# Fitting an antibody Fv to a DUF4754 domain-containing protein

The surface that our antibody covers on its target, a DUF4754 domain-containing protein, is mostly helical, with a short loop alongside. It mixes hydrophobic side chains with polar and charged ones.

Target sequence: MKKAYAVLINELLQQYHYKKENLNSAIATAEAVRQLSLNDYAFRLSIGMEGLASVARAAGDDVSADALESLVSLCNCGEIPSPVSLEHFSA

Starting Fv: VH: QITLKESGPTLVKPTQTLTLTCTVSGFRLLLYIVNWIRQPPGKALEWLGVIFITGQKIYNAAFMSRLTITKDNSKNQVVLTMNNMDPVDTATYYCARTDVEYFGFFFDYWGQGTLVTVSS VL: DIQMTQSPSSLSASVGDRVTITCKASQDINNYLAWYQQKPGKAPKLLIYDASNRFTGVPDRFSGSGYGTDFTFTISSLQPEDIATYFCQQYNSLPFTFGQGTKLEIK

Here is the predicted structure of the unmutated complex.
């Protein structure tokens, strides 16, 4: 995956984990509302990743597109990964 | 421009079923939460329920036995169905958007509302 | 259900005046409170969320404060276009509930 996509994905992943941790400590709203809000945010994340995969595919970057589609599959299974080091990604 | 617009019958008879359609534009219904809220004449607004991005619903317990909210993302439509209408259900009905980014159930954009009168 | 008691129910003020509206929750709602403006025949408009945060595009003459049960909405210098009804709303607990509104008029 090219570094530009990894930067965008990491911003989304950081926001998800920040919200998840802050929901556990901050919200007095009924547990169902909290969980459904977190599920909605995760779904929005997967839609964003699908969009980036489509952009990469249209640009002929099949390596990035395949990696992004794998992340979509993880998110749809409820496996939201932690942000990753950018040192391992190409420009 | 972000818009929500309620449409449906303005007059229903007691015991009939109300069906209202909220049509949205300027945003994708796939990415936002939609609520239904009503205001009886001269009274406070009442939150009726919500449909989440994933299609899950939560209803106000006072209405849950006769309330259904559904949506069609491809049509940009959210539908409220309320059974067994009574004159006390006379109100202006609104659909309103929540952005999950805030993780707070406040309503950033509202429709103009539609008055529903329940009388014989 | 959490009751939101809003006061006053109506008020009249002059252009340039400082206007204050209060909202009291029947139990602790932390800062999970929003303020709305509604003009006759128009859609409600979000002004303040999380008790004190102005929503995008809202003029800085509108402000909110409070925590727990007692909340205040302030217009620092009333303008003619501020004629409206103002509502508070809590989103701490289900069901989400509203104050009855404050009708603001210009003298």
């Amino acid at each position: 995956m090219k570094k530009a996509y990894a930067v965008l994905i990491n911003e989304l992943l950081q926001q998800y984990h920040y919200k998840k941790e802050n929901l556990n400590s901050a919200i007095a709203t009924a547990e169902a509302v909290r969980q459904l809000s977190l599920n909605d945010y995760a779904f929005r994340l997967s839609i964003g990743m699908e969009g980036l995969a489509s952009v990469a595919r249209a640009a002929g970057d099949d390596v990035s597109a395949d990696a992004l589609e794998s992340l979509v599959s993880l998110c749809n299974c409820g496996e939201i990964p932690s942000p990753v080091s950018l040192e391992h990604f190409s420009a | 421009q972000i818009t929500l617009k309620e449409s449906g019958p303005t007059l229903v008879k007691p015991t009939q079923t109300l069906t209202l359609t909220c049509t949205v534009s300027g945003f994708r219904l796939l990415l936002y939460i939609v609520n239904w809220i009503r205001q009886p004449p001269g009274k406070a607004l009442e939150w009726l329920g919500v449909i989440f991005i994933t299609g899950q619903k939560i209803y106000n317990a006072a209405f849950m036995s006769r309330l259904t909210i559904t949506k069609d993302n491809s049509k940009n439509q959210v539908v409220l169905t309320m059974n067994n209408m009574d004159p006390v259900d006379t109100a202006t009905y609104y659909c309103a958007r929540t952005d999950v980014e805030y993780f707070g159930f406040f309503f950033d954009y509202w429709g103009q509302g539609t008055l529903v009168t329940v009388s014989s | 259900d959490i009751q939101m008691t809003q006061s006053p129910s109506s008020l009249s003020a002059s252009v340039g005046d400082r206007v204050t509206i209060t909202c009291k929750a029947s139990q602790d709602i932390n800062n999970y409170l929003a303020w709305y403006q509604q003009k006759p025949g128009k859609a409600p408009k979000l002004l303040i969320y999380d008790a004190s945060n102005r929503f995008t595009g809202v003029p800085d003459r509108f402000s909110g404060s409070g925590y727990g049960t007692d909340f205040t909405f302030t217009i620092s210098s009333l303008q003619p276009e501020d004629i409206a009804t103002y509502f508070c709303q809590q989103y701490n607990s289900l069901p989400f509930t509203f104050g009855q509104g404050t009708k603001l008029e210009i003298k």

All structures and binding outcomes here are computed predictions, not measurements. Antibody residues carry H: for the heavy chain or L: for the light chain, and unprefixed residues belong to the target. Numbering is sequential along each chain rather than by an antibody scheme. Each mutant is made from, and compared with, the best design so far, called the parent.

## 1. H:F52I, H:I53L, H:F103S and L:N92L

Should the Fv carry H:F52I, H:I53L, H:F103S and L:N92L, its affinity is predicted to fall sharply. In the parent's CDR-H2, H:F52 rests against V33, L36 and D40, while H:I53 meets D40 and F43. H:F103 in CDR-H3 spans K19, L23, S37, L38 and Y41, and L:N92 in CDR-L3 hydrogen-bonds through its backbone to T29.

The mutant cannot be placed reliably on the target. Losing aromatic surface may contribute, but this combination singles out no replacement, and none is kept.

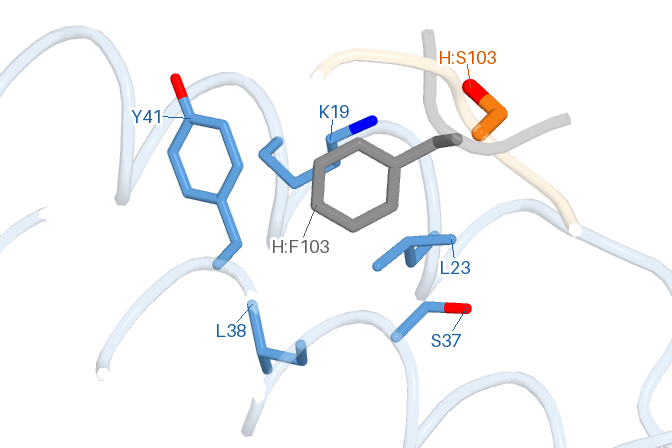
H:F103S beside target K19, L23, S37, L38 and Y41, with the old side chain gray, the new one orange and target residues blue. In every panel, a dashed line is a polar contact in that particular model; the text goes by what most predictions agree on, which may be fewer bonds.

## 2. H:T54Y

The H:T54Y change badly hurts predicted binding. The parent's threonine, in CDR-H2, hydrogen-bonds to D40 through both backbone and side chain and lies against F43. No dependable structure emerges for the mutant. Tyrosine holds its hydroxyl much farther from the backbone, so it probably cannot reproduce this compact grip on the carboxylate. Threonine stays.

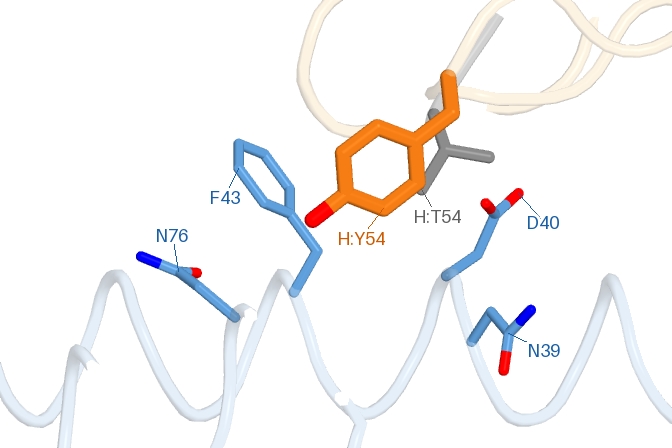
H:T54Y with target N39, D40, F43 and N76.

## 3. L:L94F

The L:L94F mutant, set against the parent, is predicted to be a far weaker binder. This CDR-L3 leucine contacts A30 and V33, where the target's loop gives way to helix. The mutant's binding geometry is uncertain, but a rigid ring may be too bulky for this small hydrophobic patch. Leucine is retained.

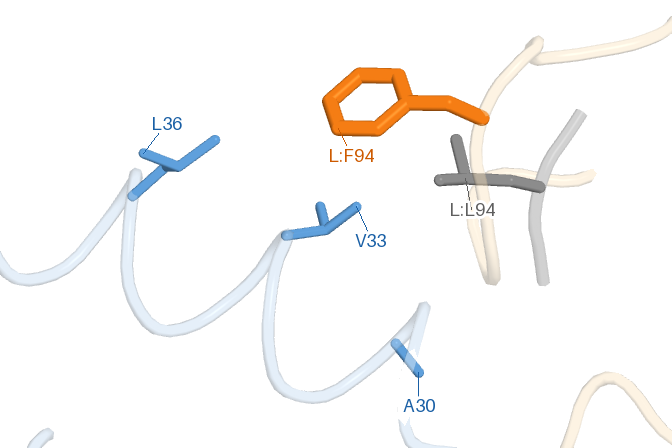
L:L94F with target A30, V33 and L36.

## 4. H:I33Y

With H:I33Y, binding drops steeply, according to the model. The parent's isoleucine, in CDR-H1, sits against D40. There is no trustworthy placement of the mutant to inspect, although tyrosine could plausibly crowd the aspartate that CDR-H2 holds. The parent is unchanged.

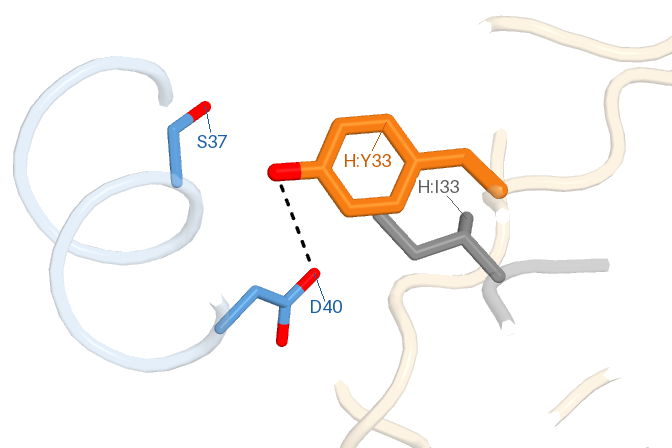
H:I33Y with target S37 and D40.

## 5. H:Q56K

Should the Fv carry H:Q56K, its affinity is expected to hold about steady. Lysine lies against L36 as the CDR-H2 glutamine does, while nearby H:F52 loses contact with V33. Both side chains offer methylene groups to the target leucine, which may explain the tolerance. The replacement is not adopted.

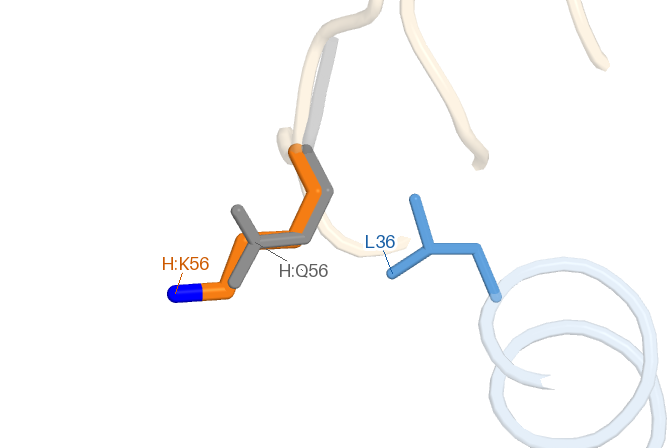
H:Q56K with target L36.

## 6. L:N92Y

The L:N92Y change is roughly neutral for predicted binding. The backbone hydrogen bonds to T29 disappear, and tyrosine only brushes A28 and T29. Elsewhere, H:L31 loses contact with R44. The lack of a clear penalty suggests that these bonds to the target's loop contribute little. Asparagine remains.

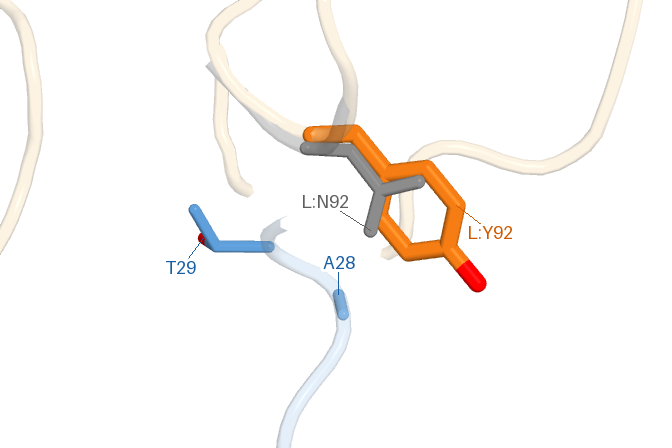
L:N92Y with target A28 and T29.

## 7. H:V100L

Set against the parent, the H:V100L mutant is a stronger binder in the model. Valine in CDR-H3 contacts S37 and Y41. Leucine keeps both, reaches D40 and adds a hydrogen bond from its backbone to Y41.

The surroundings adjust too. H:I53 gains contact with R44, H:F103 meets N22, and H:Q56 hydrogen-bonds to N39, while the contacts of H:L31 with I47, H:I33 with D40 and H:F52 with V33 fade. The longer side chain probably fills the space along the helix better, though these shifts may share in the gain. This mutant becomes the parent.

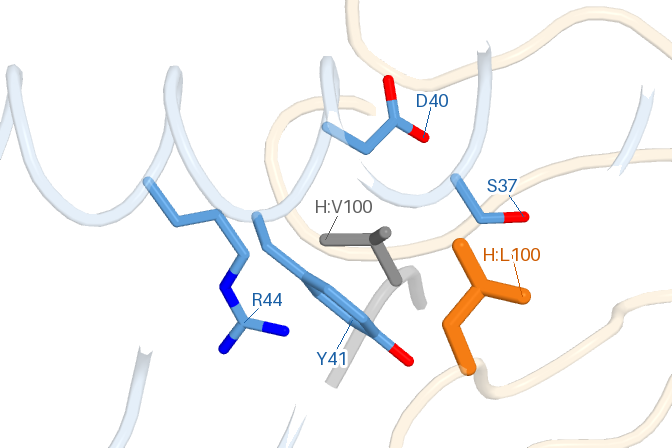
H:V100L with target S37, D40, Y41 and R44.

## 8. H:F52I

With H:F52I alone, modelled binding drops sharply. The parent's ring now covers L36, S37 and D40, and the mutant has no reliable bound arrangement. Isoleucine is also hydrophobic, so the position seems to need the reach or flat face of the ring. This replacement may account for much of the loss in mutant 1, although the parent differs. Phenylalanine stays.

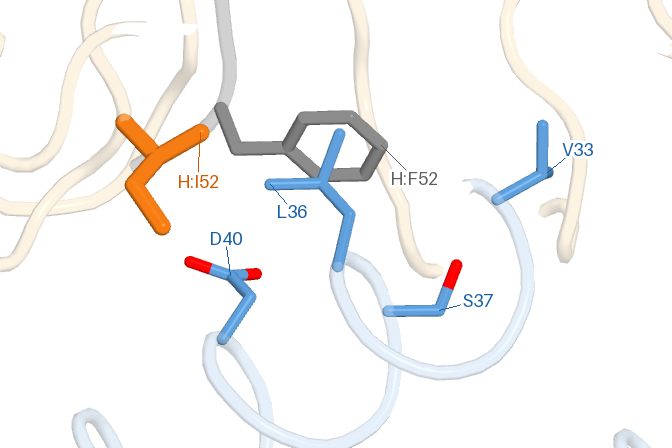
H:F52I with target V33, L36, S37 and D40.

## 9. H:I33S

Should the Fv carry H:I33S, its predicted affinity will hardly move. Isoleucine only grazes D40 in this parent, and serine makes no persistent target contact. H:F103 gains contact with Y41 as H:F52 loses S37. Together with mutant 4, this suggests a position that tolerates shrinking but has little room for a large ring. Serine is not carried forward.

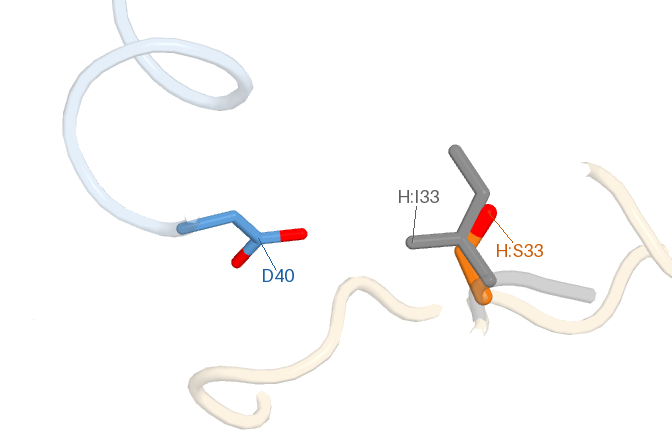
H:I33S with target D40.

## 10. L:N92L

The L:N92L change is about neutral for computed binding. Asparagine now only skims T29 and A30, whereas leucine settles against A28, and H:F103 picks up Y41. Added contacts evidently need not improve a design. With tyrosine also tolerated, this position appears permissive, and the parent keeps asparagine.

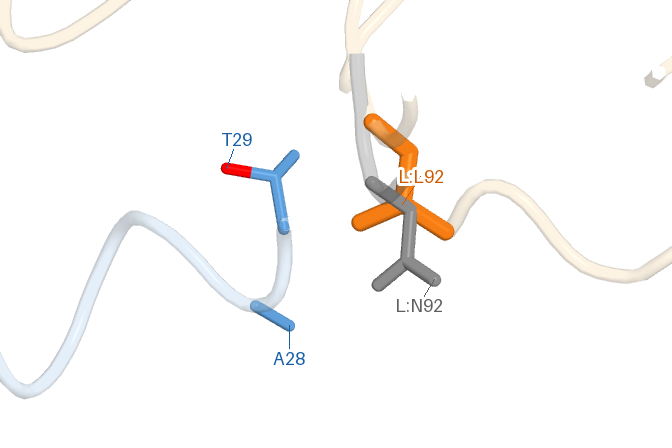
L:N92L with target A28 and T29.

## 11. H:F52Y

Compared with the parent, the H:F52Y mutant is predicted to be a weaker binder. Tyrosine preserves the contacts with L36, S37 and D40 and even adds a hydrogen bond to S37, so the contacts alone do not explain the loss. Perhaps burying the hydroxyl costs more than its bond repays. The penalty is milder than with isoleucine, consistent with a preference for a ring, and phenylalanine is retained.

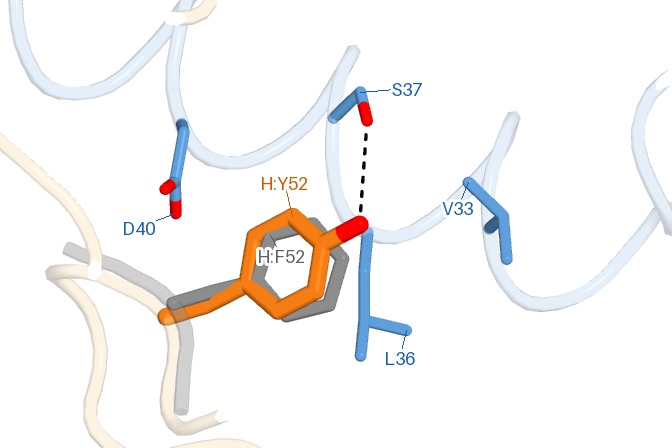
H:F52Y with target V33, L36, S37 and D40.

## 12. H:L30W, H:E101S, L:Y32W and L:N92L

With H:L30W, H:E101S, L:Y32W and L:N92L together, binding falls steeply in the model. In the parent, H:L30 in CDR-H1 contacts F43, and H:E101 in CDR-H3 forms salt bridges with K19 and R44. L:Y32 in CDR-L1 rests on A26 and hydrogen-bonds to its backbone, while L:N92 lies at the fringe of T29 and A30.

The mutant's contacts cannot be assigned with confidence. Since L:N92L alone is neutral, suspicion falls on the lost charge or the bulky tryptophans, but we cannot separate them. The parent stands.

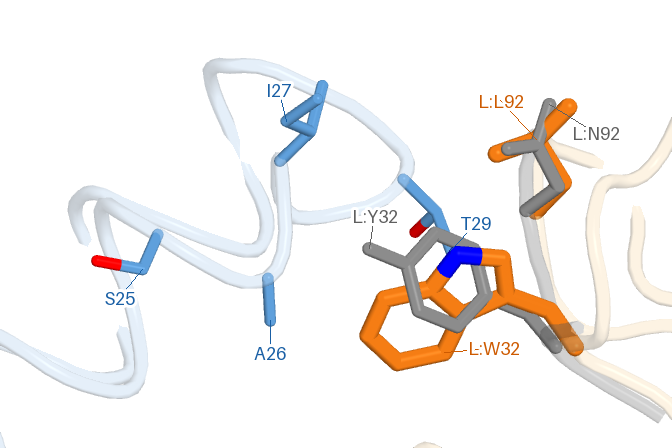
L:Y32W and L:N92L with target S25, A26, I27 and T29.

## 13. H:I53M

Should the Fv carry H:I53M, its affinity is predicted to rise. Methionine keeps the backbone hydrogen bond to D40 and the contacts with D40 and F43, but gives up R44. Meanwhile H:L30 regains I47, and H:F103 trades L23 for Y41.

These exchanges offer no obvious explanation. One possibility is that a flexible, unbranched side chain lets the neighboring loops settle more comfortably. H:I53M joins H:V100L in the new parent.

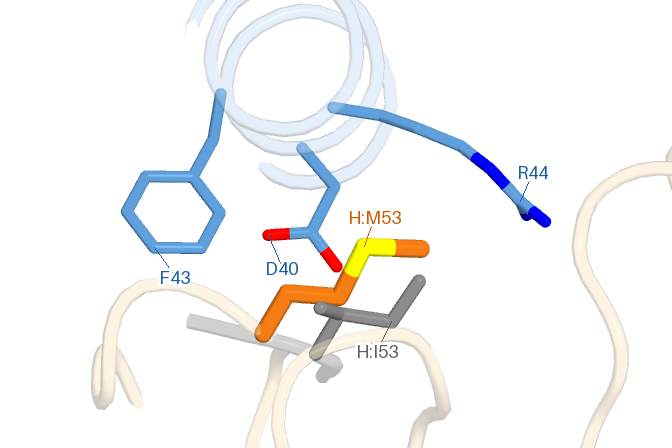
H:I53M with target D40, F43 and R44.

## 14. H:I58L

The H:I58L change leaves predicted binding about where it is. Either isomer at this CDR-H2 position covers A32, V33 and L36. This hydrophobic patch seems indifferent to where the side chain branches, and isoleucine stays.

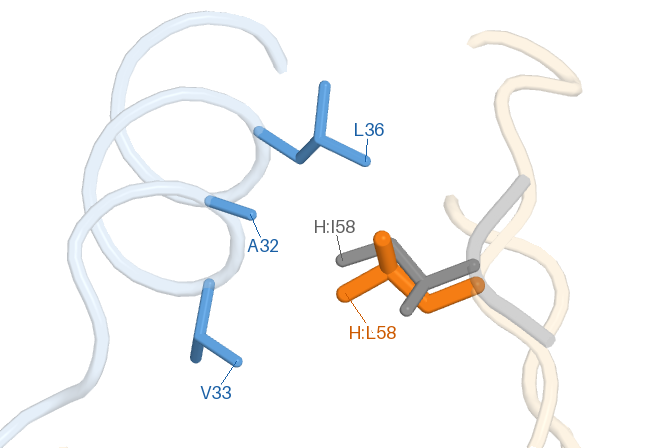
H:I58L with target A32, V33 and L36.

## 15. H:Q56L

The H:Q56L mutant, set against the parent, is modelled as a weaker binder. Leucine still meets L36 but cannot make glutamine's hydrogen bond to N39. New contacts of H:M53 with R44 and H:E101 with K19 do not make up the difference.

A polar tip probably suits this spot. The neutral result with lysine fits that reading, although it comes from a parent without the N39 bond. Leucine is not adopted.

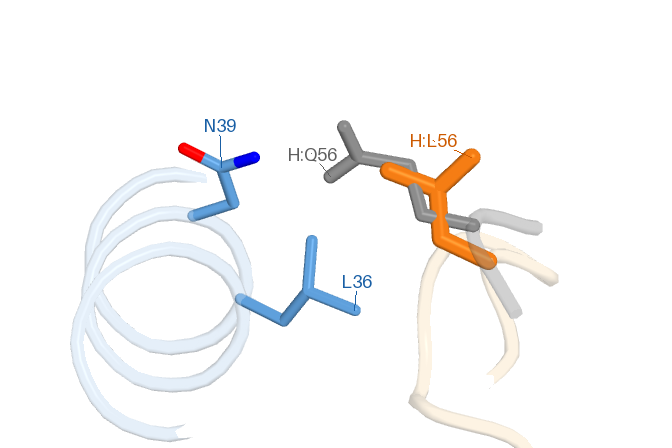
H:Q56L with target L36 and N39.

## 16. H:L30I, H:Q56E, H:F105M and L:Y32Q

With H:L30I, H:Q56E, H:F105M and L:Y32Q together, binding rises, according to the model. H:I30 retains the contacts with F43 and I47, H:E56 keeps both L36 and the hydrogen bond to N39, and H:M105 in CDR-H3 takes over the contact with V33. L:Q32 lightly brushes I27, A28 and T29, much as tyrosine brushes A26 and I27. Elsewhere, H:F103 loses Y41.

So similar a contact pattern does not explain the gain, and no single replacement can claim it. All four pass into the new parent.

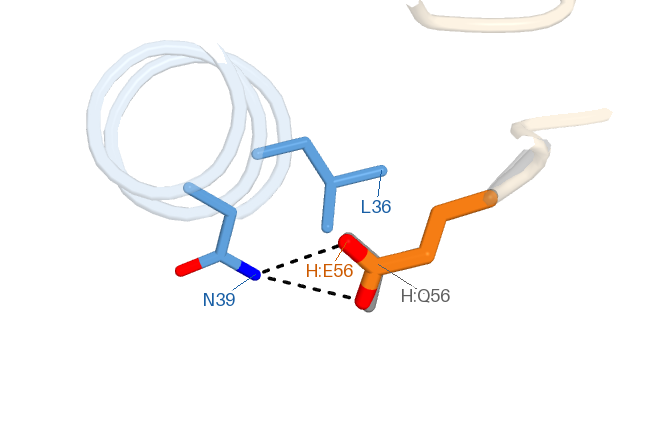
H:Q56E with target L36 and N39.

## 17. H:F103D

Should the Fv carry H:F103D, its affinity is expected to stay about level. Phenylalanine lies across K19, N22 and L23, whereas aspartate forms a salt bridge with K19 and a hydrogen bond to Y41. The polar interactions apparently compensate for the lost packing, showing how unlike side chains can serve one site. The parent keeps phenylalanine.

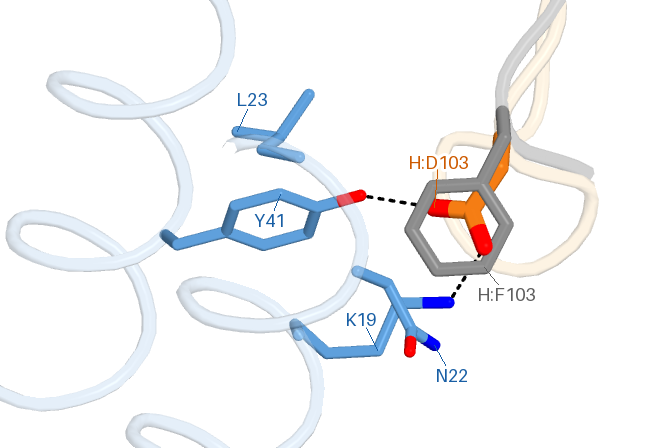
H:F103D with target K19, N22, L23 and Y41.

## The resulting design and what the target wants

The best design overall is mutant 16, which carries H:L30I, H:I53M, H:Q56E, H:V100L, H:F105M and L:Y32Q. Its predicted binding is far better than that of the starting Fv, and its interface is modelled with moderate confidence.

Final Fv: VH: QITLKESGPTLVKPTQTLTLTCTVSGFRLILYIVNWIRQPPGKALEWLGVIFMTGEKIYNAAFMSRLTITKDNSKNQVVLTMNNMDPVDTATYYCARTDLEYFGMFFDYWGQGTLVTVSS VL: DIQMTQSPSSLSASVGDRVTITCKASQDINNQLAWYQQKPGKAPKLLIYDASNRFTGVPDRFSGSGYGTDFTFTISSLQPEDIATYFCQQYNSLPFTFGQGTKLEIK

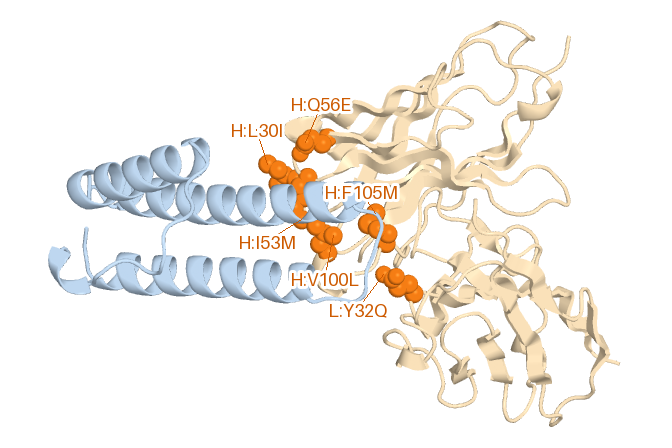
The whole final complex, with the target pale blue, the binder pale orange and side chains that differ from the start as orange spheres.

The predictions favor an interface centered on the target helix around D40. In CDR-H2, they prefer phenylalanine at H:52, methionine at H:53 and a compact threonine at H:54, with the backbones of the last two hydrogen-bonding to D40. At H:56, they favor a polar-tipped side chain, such as glutamine or glutamate, that lies along L36 and reaches N39. In CDR-H3, leucine is preferred to valine at H:100, against S37, D40 and Y41. Glutamate at H:101 pairs with K19 and R44, though its contribution is never tested alone.

Around this core, medium-sized hydrophobic side chains at H:58, H:105 and L:94 cover the patch around V33, and another at H:30 covers F43 and I47. There is more freedom at L:92, and H:103 accepts either a phenyl ring or an aspartate.

The predictions argue against aromatic bulk at H:33, H:54 and L:94, against isoleucine or tyrosine in place of H:F52, and against a purely hydrophobic leucine at H:56.